# Reading the interface of an oxidoreductase minibinder

The surface this binder covers is a patchwork of loops, strand edges and helices, with nonpolar side chains lying beside charged ones and exposed backbone. It belongs to an NADPH-dependent oxidoreductase from a bacterium of the candidate phyla. Nothing here is measured: structures and outcomes alike are computed predictions.

The target: MPHVQIILASTRDGRIGDKVTAWVAEKAKARTDFTSELVDLRDWPLPHFNDPKLPGTGEYSFDYTKKWSEHVQKADGFIIVTCEYNHGYPGVLKNALDHLYKEWNGKPVAFVSYGGVAGGTRAVEQLHQVVNELRMVSVHDEVNIPFVAKAFDAGGTFLQEDVHGPKLEKLFVELADKLKRMA

The starting binder, 73 residues long: DDDDDDDWDRDPEIIRFMLFYVDFFDDPDKRRRLLREFRRIARRNPRSSYKEIQRAFIRLLEQYIDDDDDNYV

Backbone model:
Amino acid sequence: MPHVQIILASTRDGRIGDKVTAWVAEKAKARTDFTSELVDLRDWPLPHFNDPKLPGTGEYSFDYTKKWSEHVQKADGFIIVTCEYNHGYPGVLKNALDHLYKEWNGKPVAFVSYGGVAGGTRAVEQLHQVVNELRMVSVHDEVNIPFVAKAFDAGGTFLQEDVHGPKLEKLFVELADKLKRMA
Amino acid sequence: DDDDDDDWDRDPEIIRFMLFYVDFFDDPDKRRRLLREFRRIARRNPRSSYKEIQRAFIRLLEQYIDDDDDNYV
Repeated sequence: MPHVQIILASTRDGRIGDKVTAWVAEKAKARTDFTSELVDLRDWPLPHFNDPKLPGTGEYSFDYTKKWSEHVQKADGFIIVTCEYNHGYPGVLKNALDHLYKEWNGKPVAFVSYGGVAGGTRAVEQLHQVVNELRMVSVHDEVNIPFVAKAFDAGGTFLQEDVHGPKLEKLFVELADKLKRMA
Repeated sequence: DDDDDDDWDRDPEIIRFMLFYVDFFDDPDKRRRLLREFRRIARRNPRSSYKEIQRAFIRLLEQYIDDDDDNYV
């Protein structure tokens, strides 16, 4: 069964991304065509990219890169849950992507974004160039959650389920289809 | 006979998305303007993809929102 890593791409205290990622992970648990796990970049304290060897070689100089490589290799596909920092995506996400190369190749990647009025769409637009260079396969169906600060009640219930649930299901179906074709 | 905007309106996900945005506005005049402008975008772009229409609608909404910020959410 293919394995999907759901990447929580923000690390600041007070992030809303933990709530969005929890929603995605809970919906993903209901799938029977792939397994999934949360990958919180807060748990992966990678220094600014500093390897004297090129990632394309697949040889890494540092233990933190080797651990990250070993973890990413387990995945057959990815869901990146991201917001916007300064019209782009968070720098910790770029850094995590930059440490590796071959581990990303040929794997499908889907996006769930969130934010204010733009719903994180500008970050995703920029990420498409990055994942294309990494030779990943973009899933066309994506979820963009606007007004995310108002999207959860005090108990953590997602208030936009009716709008975004069907779109997330389309994302999962396309992701599963791409994972099957790779097998 | 069906309306000329059926190609765009045949994507119920974007319609739900648009109606969800309208619900954030209490002012009925703003809601009417947003609905009118949404139809205008759809009619002027009958061959555009879902994502292209979504992006155009989001750019329009940025003109109507004064309290929300995408940065560092």

The binder meets the target with its second and fourth helices and its C-terminal tail. Each variant is compared with the parent sequence, the best design up to that point.

## The second helix and the tail

Is the variant with Y to W at position 21 predicted to bind more strongly? No, it appears to bind more weakly. The binder's Y21 rests against the target's P146 and F147, but with tryptophan no reliable pose emerges. The larger ring may be too much for this spot.

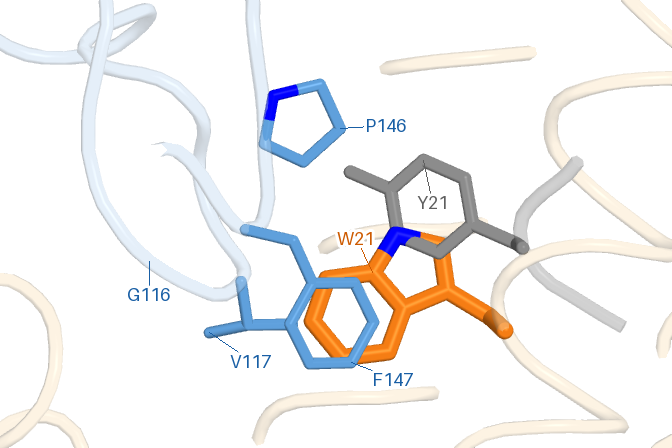
Y to W at position 21 beside target G116, V117, P146 and F147, with the old side chain gray, the new one orange and target residues blue. Dashes in these pictures mark polar contacts in a single prediction; the text goes by what most predictions agree on, which may be fewer bonds.

Would F to L at position 24, with L to I at position 61, hurt binding? Yes, the pair is predicted to hurt. In the parent sequence, F24 lies against the target's F147 and K150, while L61 grazes its V117. The variant's placement is too uncertain to show new contacts, and either change could be responsible.

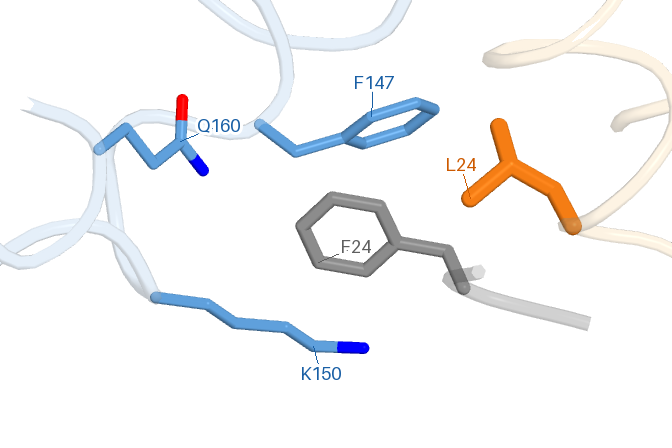
F to L at position 24, with target F147, K150 and Q160.

If only improvements are worth keeping, does R to N at position 16 with Y to W at position 72 qualify? It doesn't; predicted binding is about flat. The binder's R16 only skims the target, and asparagine makes no lasting contact. Tryptophan reproduces what Y72 does, lying against the target's Y85 and N86 and hydrogen bonding to N86, which may explain the tolerance.

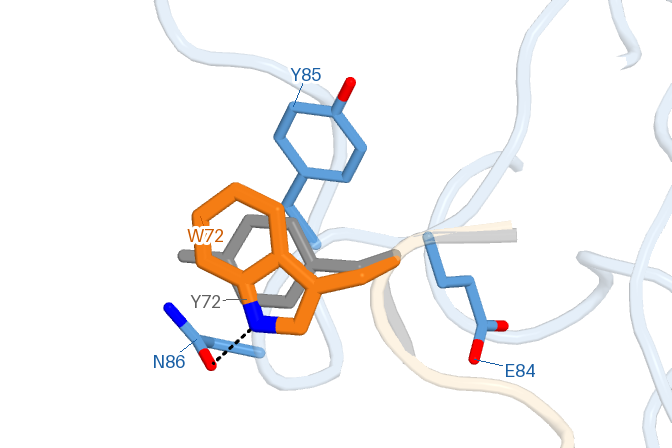
Y to W at position 72, with target E84, Y85 and N86.

## Behind the interface and along the fourth helix

Is F to L at position 38 likely to hurt the interaction? No, it should actually help, and this variant becomes the parent sequence. Neither side chain, in the binder's third helix, holds a contact with the target. Elsewhere, the binder's F20 replaces its F17 against the target's P146. The benefit may be indirect, but the contacts don't explain it.

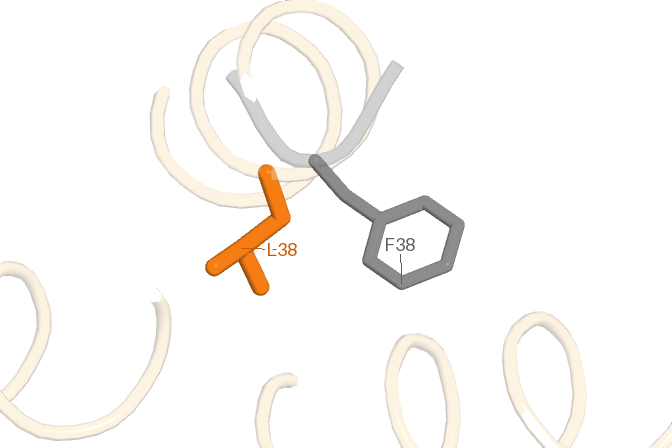
F to L at position 38, with no target residue near enough to draw.

Is it true that I to F at position 58, with D to W at position 68, changes binding very little? False; predicted binding deteriorates sharply, and no dependable pose remains. The binder's I58 sits against the target's A118 and T121, and its D68 forms a salt bridge with the target's R122. Either new ring could crowd the interface.

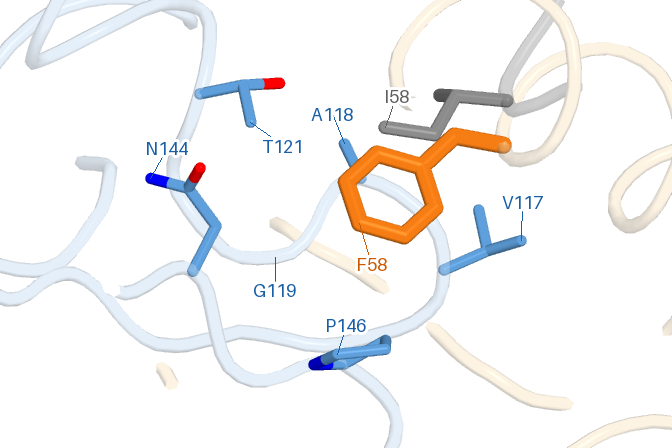
I to F at position 58, with target V117, A118, T121, N144 and P146.

Do E to Y at position 62 and D to Y at position 69 help or hurt? Together they are predicted to hurt. Position 62 trades a salt bridge with the target's R122 for a hydrogen bond, and gains packing against its V117. Position 69 loses its hydrogen bond to the V117 backbone and hardly reaches the target. Neutral rings may be poor substitutes for these carboxylates.

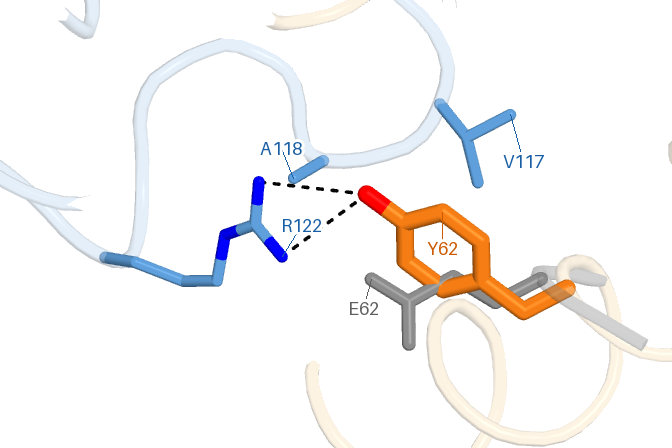
E to Y at position 62, with target V117, A118 and R122.

## The patch around the target's P146 and F147

Is the variant with Y to E at position 21 and Y to F at position 50 predicted to bind more strongly? Yes, it appears to, and both changes carry forward. Glutamate keeps contact with the target's P146 but lets go of F147, and position 50 eases away from the target's K167. These thinner contacts don't account for the gain, though they show that position 21 can do without a ring.

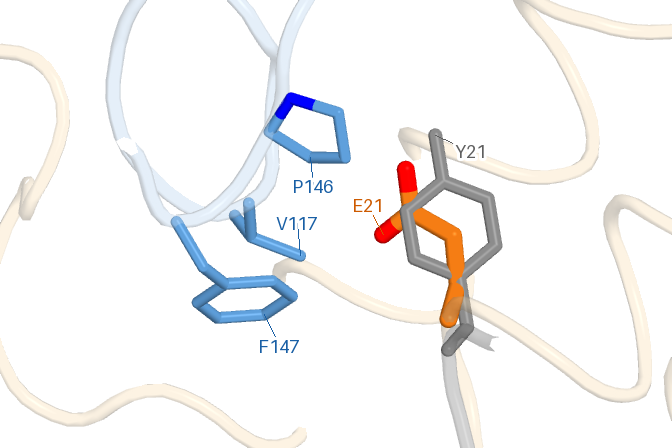
Y to E at position 21, with target V117, P146 and F147.

Would E to M at position 21, with I to V at position 65, hurt binding? No, the pair should help, and it enters the parent sequence. Methionine reaches the target's V117 and F147 as well as P146, while valine adds F147 to the contact isoleucine makes with V117. A flexible, uncharged chain plausibly suits this greasy patch, but the credit can't be divided.

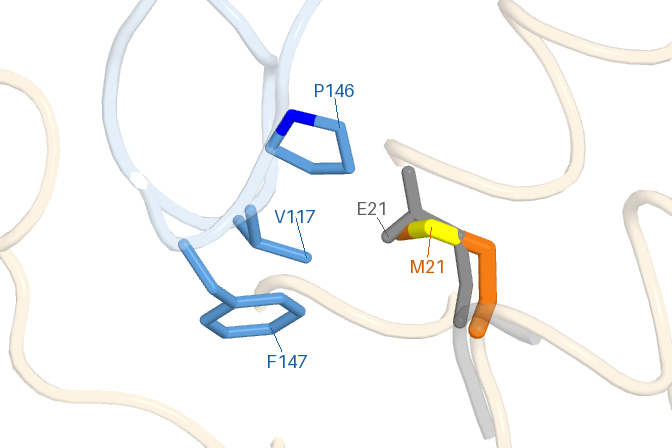
E to M at position 21, with target V117, P146 and F147.

## The tail and the helices that precede it

Does N to E at position 71 earn a place as an improvement? It doesn't; predicted binding goes down. The binder's N71 hydrogen bonds to both backbone and side chain of the target's N86. Glutamate bonds to the backbone of N86 and H87, but loses the side-chain bond and brings negative charge near the target's E84. Repulsion is a likely cost.

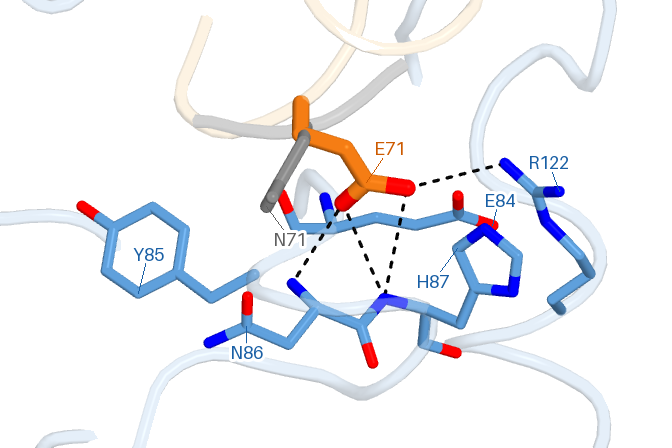
N to E at position 71, with target E84, Y85, N86, H87 and R122.

Are L to P at position 19 and E to Q at position 52 likely to hurt the interaction? Yes, the predicted damage is large. Neither position keeps in touch with the target, before or after, yet the binder's M21 loses the target's V117 and its V65 loses F147. Proline cannot donate a backbone hydrogen bond, so it may distort the second helix.

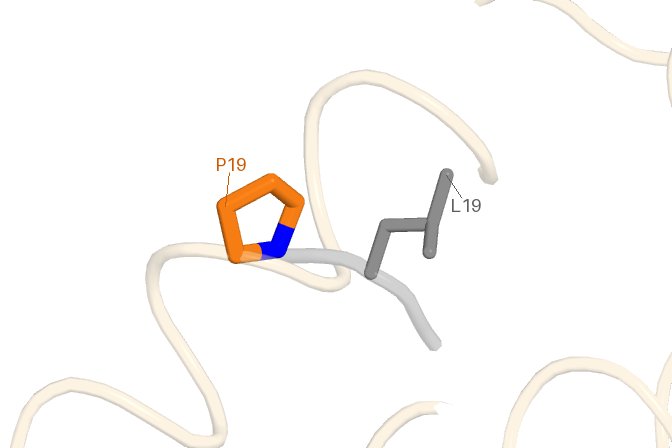
L to P at position 19, with no target residue near enough to draw.

Is it true that I to L at position 58, with Y to F at position 72, makes little difference? False; modelled binding falls steeply. Phenylalanine still lies against the target's Y85 and N86 but has no hydroxyl to bond with N86. Leucine keeps the target's A118 and adds P146, while the binder's M21 and L61 both come off V117. The missing bond, the shifted packing or both could be at fault.

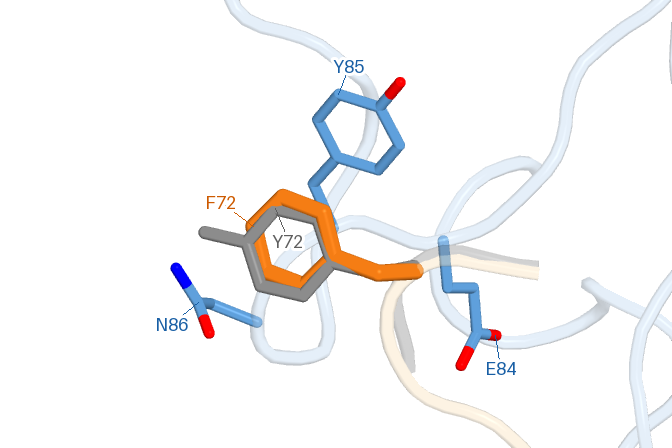
Y to F at position 72, with target E84, Y85 and N86.

## Around the target's glycine-rich loop

Do L to F at position 61 and D to F at position 70 help or hurt? They are predicted to hurt badly. Position 61 stays against the target's V117. The binder's D70 hydrogen bonds to the target's backbone from G116 through G120, whereas phenylalanine only packs against G116 and F147. A bulky ring may fit poorly in a loop that cradles a small carboxylate.

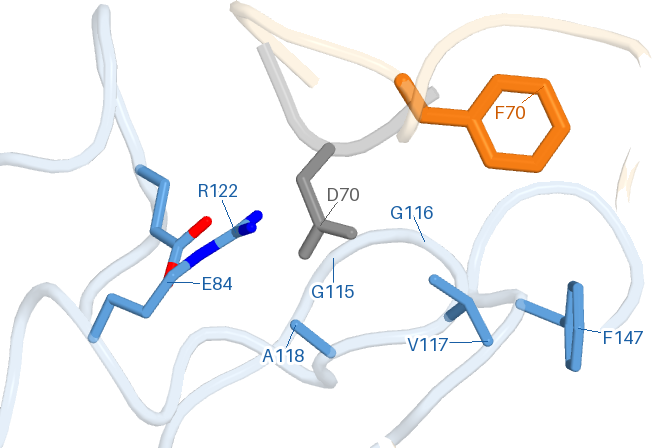
D to F at position 70, with target E84, G115 to A118, R122 and F147.

Is the variant with Q to E at position 54 and E to L at position 62 predicted to bind more strongly? No, it appears weaker. Position 54 gives up its hydrogen bond to the target's N144 and gains a salt bridge to K167. Leucine touches the target's V117 but cannot pair with R122. As with tyrosine at position 62, nonpolar contact may not repay the lost charge.

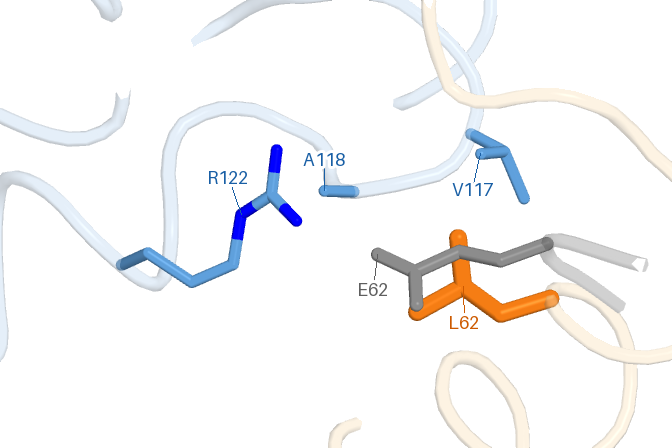
E to L at position 62, with target V117, A118 and R122.

Would F to D at position 24, with V to N at position 73, hurt binding? Yes, by a wide predicted margin. Aspartate still touches the target's F147 and forms a salt bridge with K150. Asparagine loses a backbone hydrogen bond to the target's R12, gains one to I16, and reaches Y114 and V148. Both changes put polar groups against nonpolar neighbors, which may outweigh the new contacts.

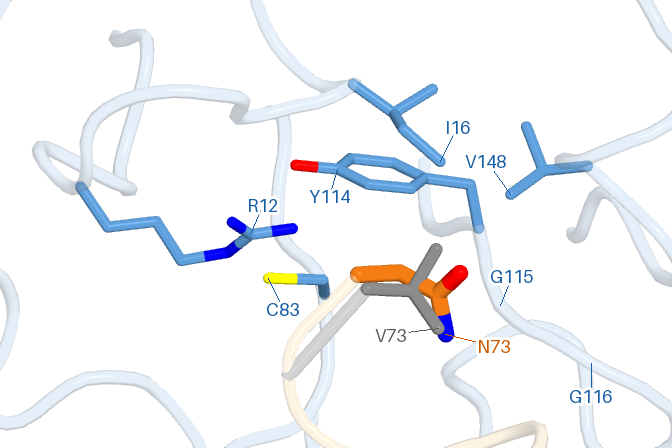
V to N at position 73, with target R12, I16, C83, Y114, G115, G116 and V148.

Does R to D at position 59, with D to G at position 70, qualify as an improvement? It qualifies; predicted binding goes up, and both changes are kept. Position 59 has no sustained target contact either way. Glycine gives up the hydrogen bonds to the target's loop, but also removes a negative charge near its E84. That relief, or a more flexible tail, may help. It also suggests that bulk, more than lost bonds, is the trouble with phenylalanine here.

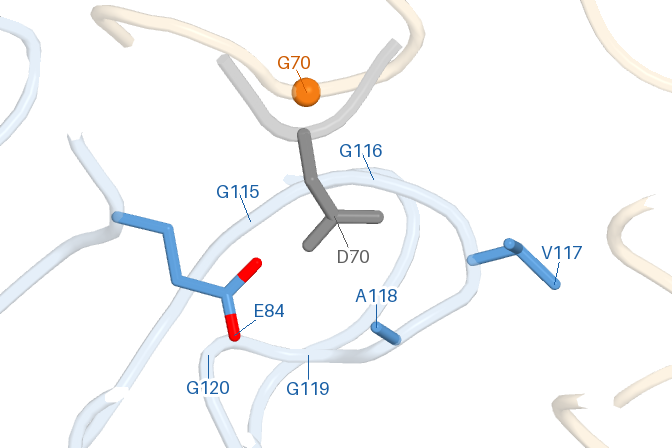
D to G at position 70, with target E84 and G115 to G120.

Are N to S at position 71 and Y to F at position 72 likely to hurt the interaction? Yes, they probably do, so the parent sequence stands. Serine still bonds to the backbone of the target's N86, but both positions lose their hydrogen bonds to its side chain. The binder's D69 also slips off the target's G116 and V117, suggesting a looser tail.

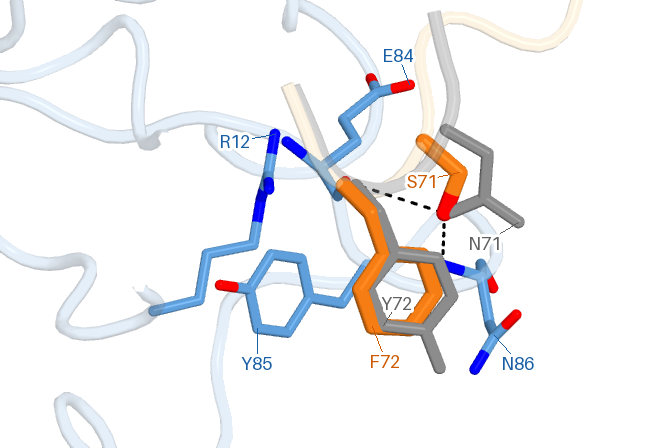
N to S at position 71 and Y to F at position 72, with target R12, E84, Y85 and N86.

## What this target wants

The best design carries M21, L38, F50, D59, V65 and G70. It is predicted to bind far better than the start, with a confidently modelled interface.

Its sequence: DDDDDDDWDRDPEIIRFMLFMVDFFDDPDKRRRLLRELRRIARRNPRSSFKEIQRAFIDLLEQYVDDDDGNYV

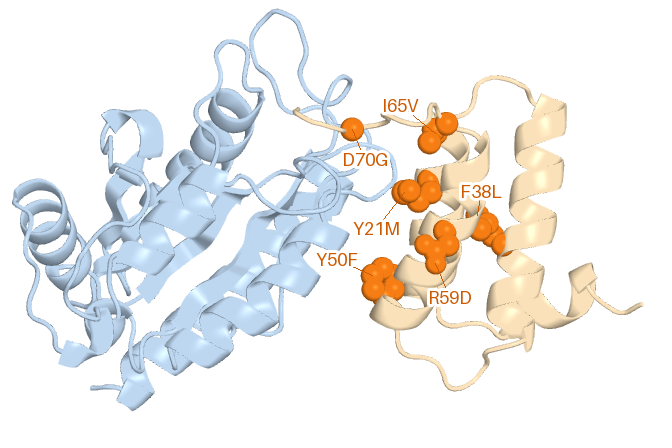
The final complex, with the target pale blue, the binder pale orange and side chains that differ from the start as orange spheres.

The predictions favor nonpolar cover for the target's V117, A118, P146 and F147, supplied by the binder's F20, M21, F24, F25, I58, L61 and V65. Both variants that replace F24 fare worse, as do both that replace I58, though always alongside another change.

Around that patch, they favor matched polar partners: the binder's K51 with the target's E142, Q54 with N144, R55 with E125 and E62 with R122. The two lysine and arginine positions are never varied, so their value is inferred from contacts alone.

In the tail, the favored arrangement has D69 bonding to the target's V117 backbone, glycine at position 70, and a neutral amide at 71 and a hydrogen-bonding ring at 72, both engaging the target's N86. The binder's nonpolar V73 finishes against the target's Y114 and V148.

The predictions argue against tryptophan at position 21 and added negative charge near the target's E84. Less certainly, because the changes come in pairs, they also disfavor new rings along the target's glycine-rich loop and proline within the binder's second helix.